Client: The target is acyl carrier protein from Bacteroidota.

Target sequence: MEAEFLEMITEVLEIEDREIQLSDAFRDYDEWDSLARLTLIAEIDDKYNMVIEEEAFKNAITLGDLLNEIIKRTQA

Starting nanobody: QVQLQESGGGLVQAGGSLTLSCAVSGLESDDYVVGWFRQAPGKEREFVAAINVGDGTTYYTDSVKGRFTISRDNAKNTVFLQMNSLKPEDTAVYYCAAAYSMAPAYVADDDRYVYWGQGTQVTVSS

Consultant: All structures and binding outcomes here are computed predictions, not measurements.

Client: The first step is Y100S. In the binder's CDR3, Tyr100 rests against target Leu22, Leu67 and Ile71, and its backbone hydrogen-bonds to Asn68. Is the variant predicted to bind worse than the start?

Consultant: Yes, far worse. No reliable binding arrangement emerges, probably because serine cannot cover the hydrophobic patch under the ring. The start remains the current lead.

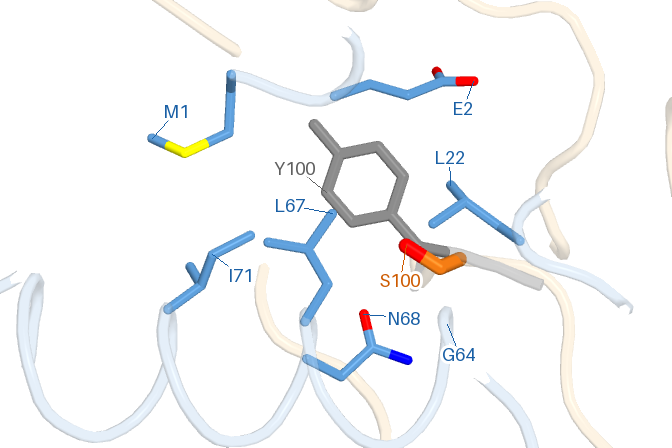
Y100S is overlaid on the earlier pose near target Leu22, Leu67 and Ile71, with the old side chain gray, the new orange and target residues blue. Each close-up shows one of several predicted models, with close polar atoms joined by dashes; a bond that most other predictions lack is treated as absent in the text.

Client: Binder Ala99 only grazes target Asn68. Which way does A99R move predicted binding?

Consultant: Sharply downward. The binder's placement becomes uncertain, suggesting that arginine is too bulky here.

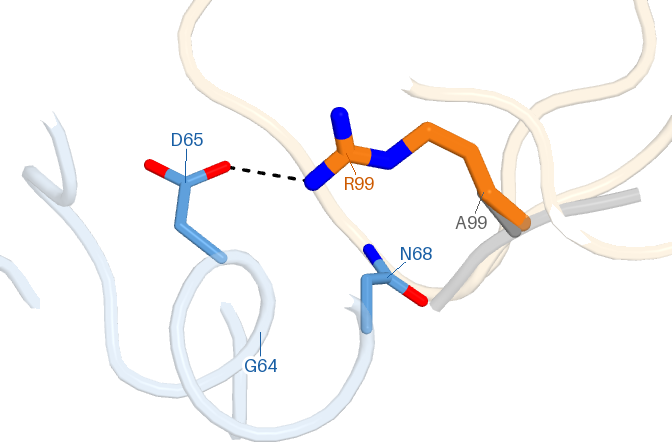
A99R is shown with target Gly64, Asp65 and Asn68.

Client: Binder Ala105 and Val107 make no consistent target contact. How would you categorise A105E with V107I?

Consultant: Affinity-enhancing, by prediction, so both enter the current lead. Glu105 brushes target Ile61, while Ile107 has no lasting contact. That explains little, and neither change can be credited alone.

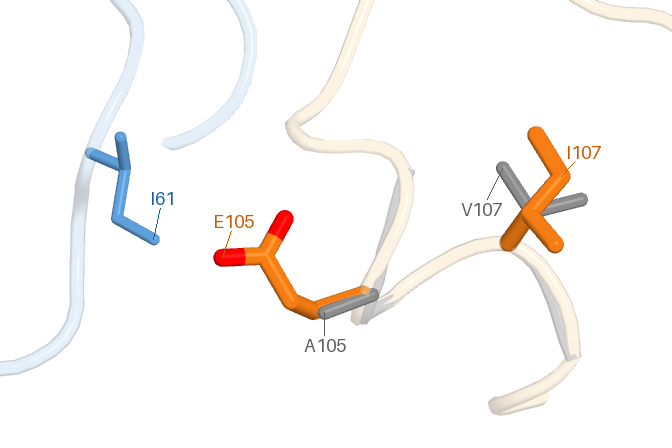
A105E and V107I are shown with target Ile61.

Client: Next come V33T and R112Y. Binder Val33, in CDR1, has no regular target partner, and Arg112 skims target Asn59 and Asn68. Is predicted binding weaker than the current lead's?

Consultant: Yes, much weaker. Both positions touch the target as little as before. Binder Tyr106 gains packing against target Asn59, while binder Tyr100 loses it against Asn68. Removing a positive charge near an acidic surface may hurt, but Thr33 could also be responsible.

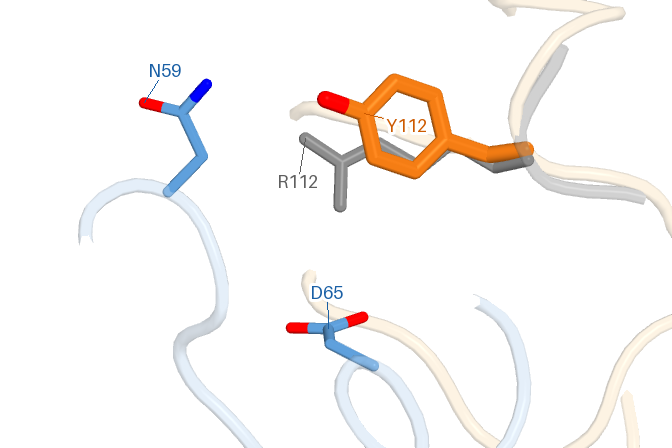
R112Y is shown with target Asn59 and Asp65.

Client: Binder Tyr115 lies against target Ile71. In which direction does Y115R shift modelled binding?

Consultant: Steeply downward. Arg115 hydrogen-bonds to target Gln75, but binder Asp31 loses its bond to target Leu22, and binder Ser101 loses contacts with target Ser23 and Thr62. The ring's fit against Ile71 may help seat both loops.

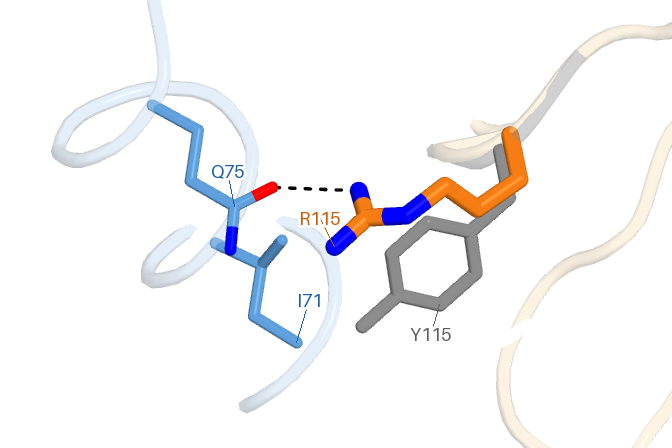
Y115R is shown with target Ile71 and Gln75.

Client: In the current lead, Tyr100 nestles against target Leu22, Leu67, Asn68 and Ile71. How does Y100I classify?

Consultant: As strongly affinity-reducing in the prediction. Ile100 keeps the other packing and the backbone bond to Asn68 but misses Ile71, and binder Asp31 lets go of target Leu22. Hydrophobicity alone seems insufficient without the ring's reach and shape.

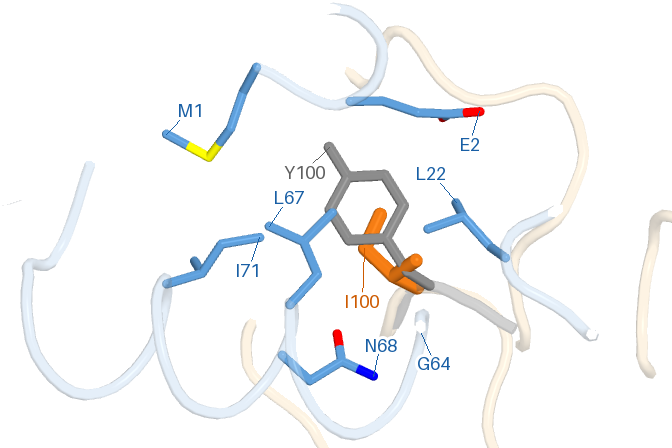
Y100I is shown with target Leu22, Leu67, Asn68 and Ile71.

Client: Binder Ser101 sits against target Leu22 and Ser23, its backbone bonding to Thr62. Binder Met102 lightly touches target Thr62, Asp65 and Asn68. Is S101Q with M102R expected to bind worse than the current lead?

Consultant: Yes, far worse, with no dependable docking arrangement. Crowding of this closely fitted loop is plausible, though the two changes cannot be separated.

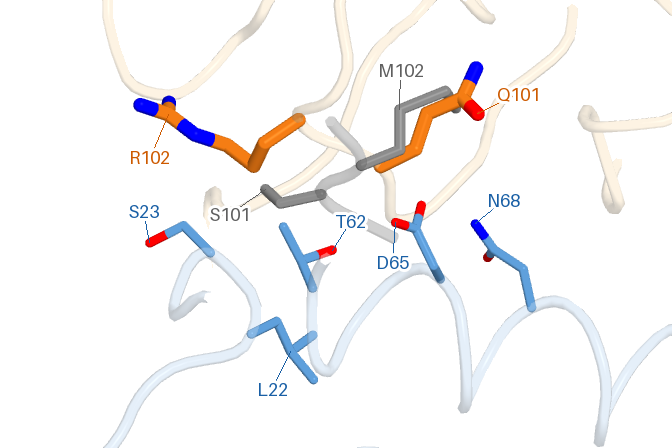
S101Q and M102R are shown with target Leu22, Ser23, Thr62, Asp65 and Asn68.

Client: Returning to binder Tyr115 and its contact with target Ile71, where does Y115N send predicted binding?

Consultant: Far downward. Asn115 holds no stable contact, and binder Asp31 and Ser101 suffer the same losses as with Y115R. That points to the missing ring more than to arginine's charge.

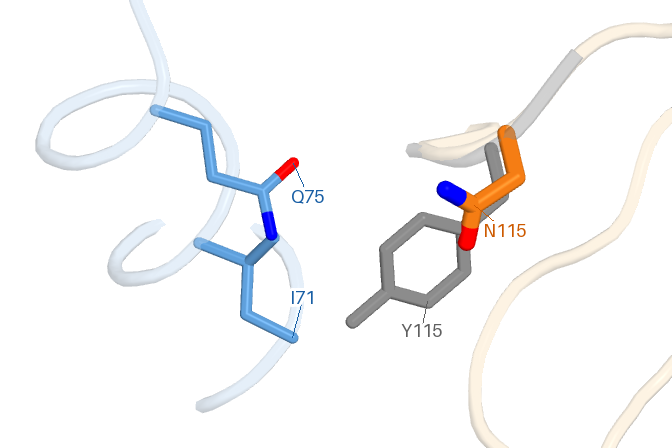
Y115N is shown with target Ile71 and Gln75.

Client: S101G removes the binder side chain beside target Leu22 and Ser23. What is its predicted category?

Consultant: Roughly affinity-neutral, so the current lead keeps serine. Gly101 loses that packing but retains the backbone bond to target Thr62. Binder Asp31 gains a bond to target Ser23's backbone, while binder Tyr100 loses packing against target Asn68. The backbone appears to matter most at 101.

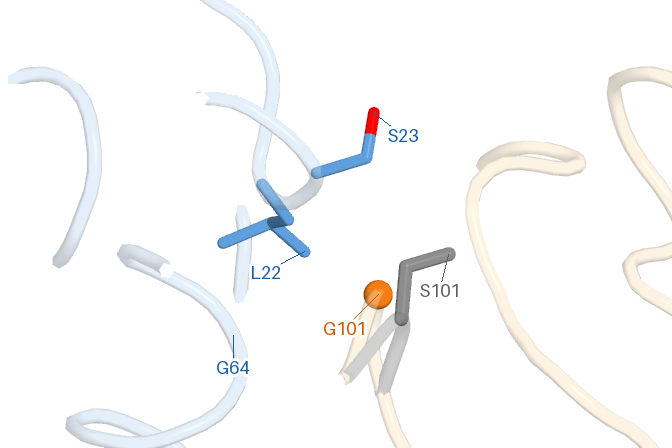
S101G is shown with target Leu22, Ser23 and Gly64.

Client: Gly54, in the binder's CDR2, has no persistent target contact. Does G54S bind worse than the current lead?

Consultant: No, it is predicted to bind better and is carried forward. Ser54 has no persistent contact either, but binder Glu28 now packs against target Glu2, and binder Asp31 bonds to target Ser23's backbone. The effect may be indirect, perhaps through a less flexible CDR2.

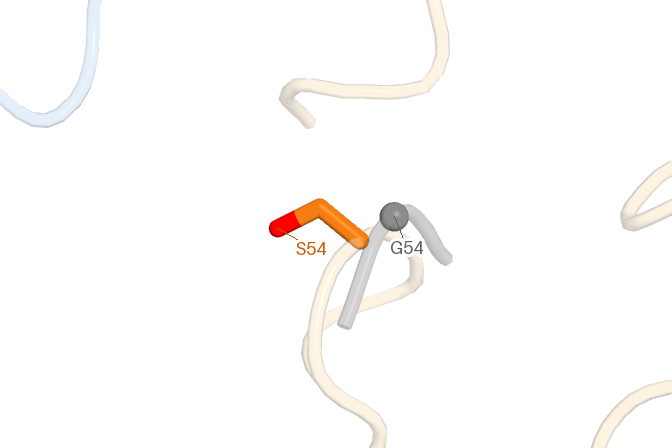
G54S is shown with no target residue close enough to draw.

Client: Binder Met102 just brushes target Thr62, Asp65 and Asn68. Which direction does computed binding take with M102P?

Consultant: Upward, and the change joins the current lead. Pro102 makes the same light contacts, while binder Asp31 loses its bond to target Ser23 and binder Tyr100 loses packing against target Gly64. Contacts don't explain the gain; proline may hold CDR3 in a suitable shape.

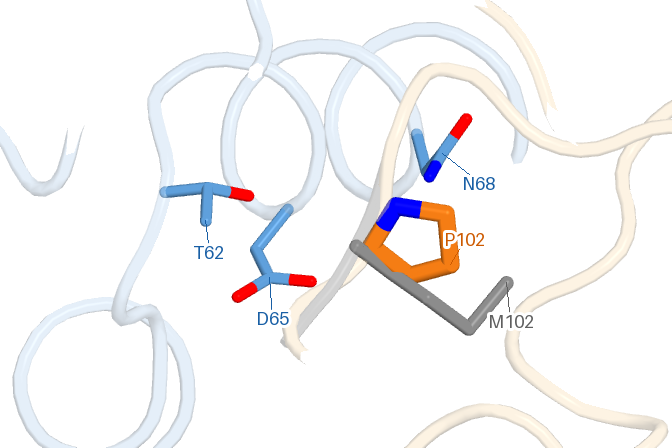
M102P is shown with target Thr62, Asp65 and Asn68.

Client: How would you class S101L, which replaces the binder serine lying against target Leu22 and Ser23?

Consultant: Affinity-reducing, as modelled. Leu101 preserves serine's contacts, but binder Asp31 loses its packing and hydrogen bond with target Leu22. The larger side chain probably nudges CDR1 aside.

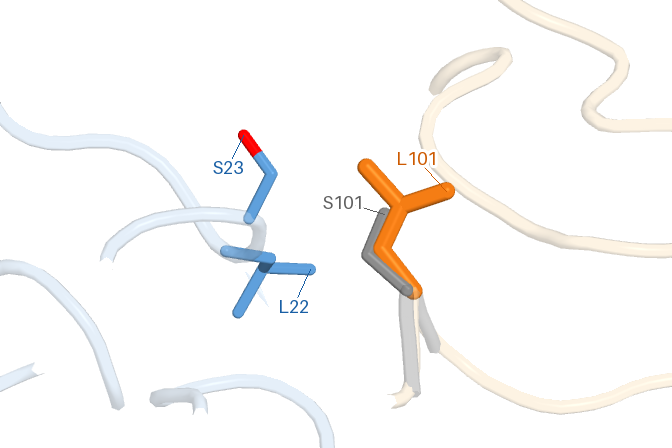
S101L is shown with target Leu22 and Ser23.

Client: Binder Asp111 scarcely reaches target Lys72. Does D111G weaken predicted binding relative to the current lead?

Consultant: No, it stays about the same, and aspartate is kept. Gly111's backbone bonds to Lys72, and binder Tyr106 gains packing against target Asn59. The acidic side chain seems dispensable.

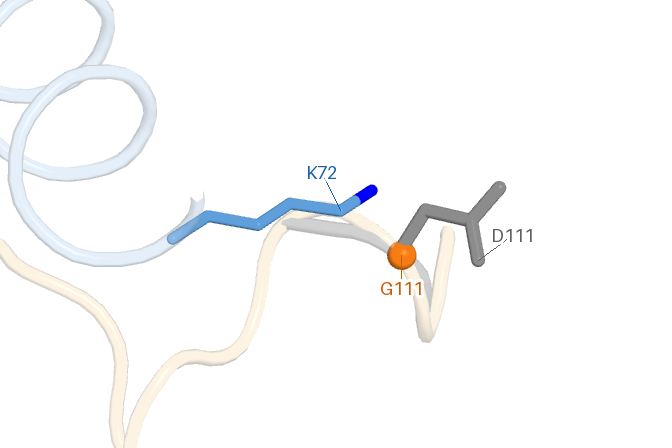
D111G is shown with target Lys72.

Client: Binder Asp31 leans on target Leu22 and bonds to its backbone, but sits near the similarly charged Glu2. Which way does D31N move expected binding?

Consultant: Neither way appreciably, so the current lead stands. Asn31 hydrogen-bonds to target Glu2 but gives up Leu22, and binder Tyr106 settles against target Asn59. Relieved repulsion may offset the lost contacts.

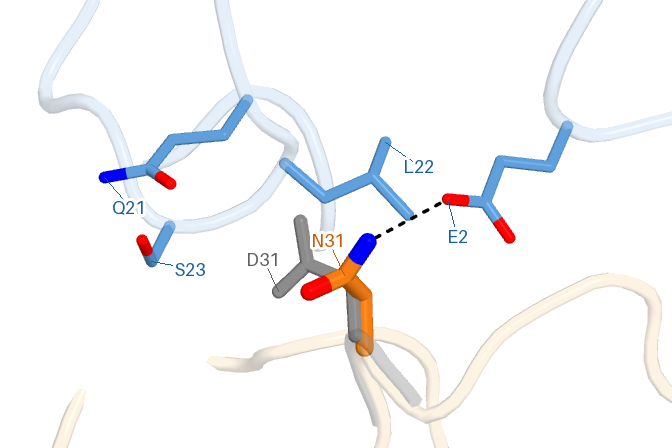
D31N is shown with target Glu2, Gln21, Leu22 and Ser23.

Client: Binder Tyr100 covers target Leu22, Leu67, Asn68 and Ile71. Which category fits Y100F?

Consultant: About affinity-neutral by prediction, so tyrosine stays. Phe100 keeps the hydrophobic contacts and the backbone bond to Asn68, though not the packing there. Binder Tyr106 again settles against target Asn59. Set beside serine and isoleucine, this suggests that the ring matters and the hydroxyl adds little.

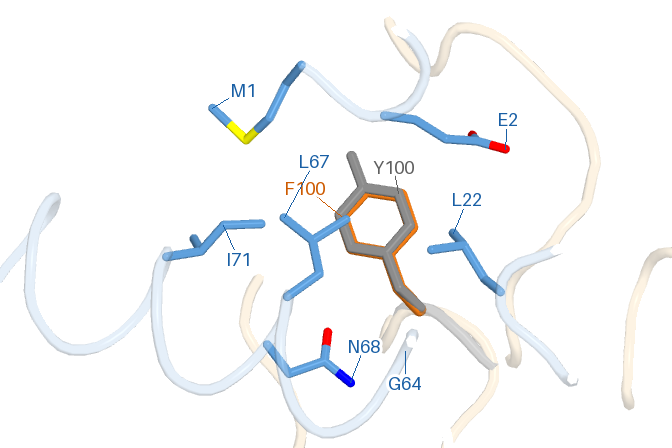
Y100F is shown with target Leu22, Leu67, Asn68 and Ile71.

Client: Binder Val114 rests on target Asn68 and Ile71. Is V114T predicted to bind worse than the current lead?

Consultant: Yes, worse. Thr114 keeps both contacts, and binder Tyr106 gains packing against target Asn59. Threonine resembles valine in shape, so the likely cost is placing a hydroxyl beside hydrophobic Ile71.

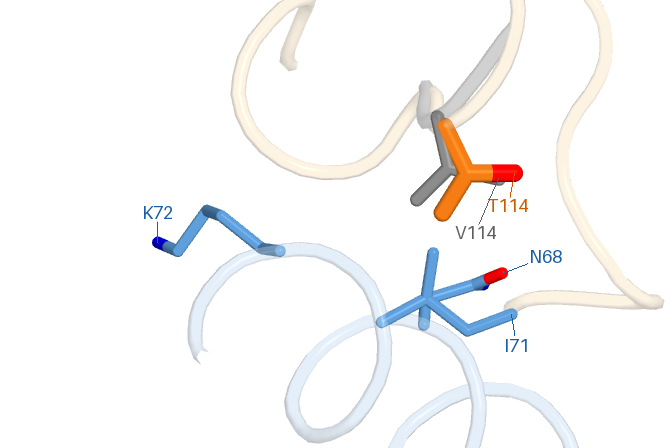
V114T is shown with target Asn68, Ile71 and Lys72.

Client: Which design comes out best overall?

Consultant: The one carrying A105E, V107I, G54S and M102P. Its interface is confidently modelled, and it is predicted to bind far better than the start.

Its sequence is: QVQLQESGGGLVQAGGSLTLSCAVSGLESDDYVVGWFRQAPGKEREFVAAINVSDGTTYYTDSVKGRFTISRDNAKNTVFLQMNSLKPEDTAVYYCAAAYSPAPEYIADDDRYVYWGQGTQVTVSS

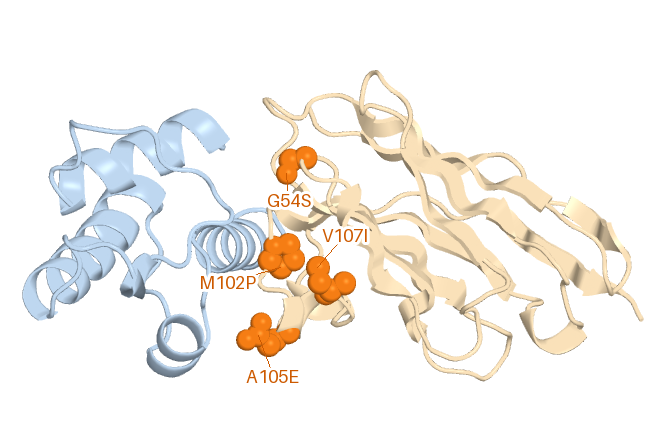
The final complex shows the target in pale blue, the binder in pale orange and side chains differing from the start as orange spheres.

Client: What does this target want from a binder?

Consultant: The predictions favor nonpolar cover over target Leu22, Leu67 and Ile71. On the binder, that means an aromatic ring at 100, valine over threonine at 114, and tyrosine kept at 115, although Tyr115 is not among the final model's firm contacts. They also favor a small residue at 101, whose backbone bonds to target Thr62, and proline at 102.

Around that core, binder Ala103 and Tyr106 engage target Ile61 and Asp65, and binder Arg112 forms a salt bridge with Asp65 in the final model. In CDR1, Glu28 and Ser29 hydrogen-bond to the target's N-terminal residues, while Asp31 meets target Leu22.

The predictions argue against arginine at binder position 99, bulk at 101, and losing the ring at 100 or 115. Every predicted gain comes from positions with little or no target contact, which favors preserving the core while varying the loop residues around it.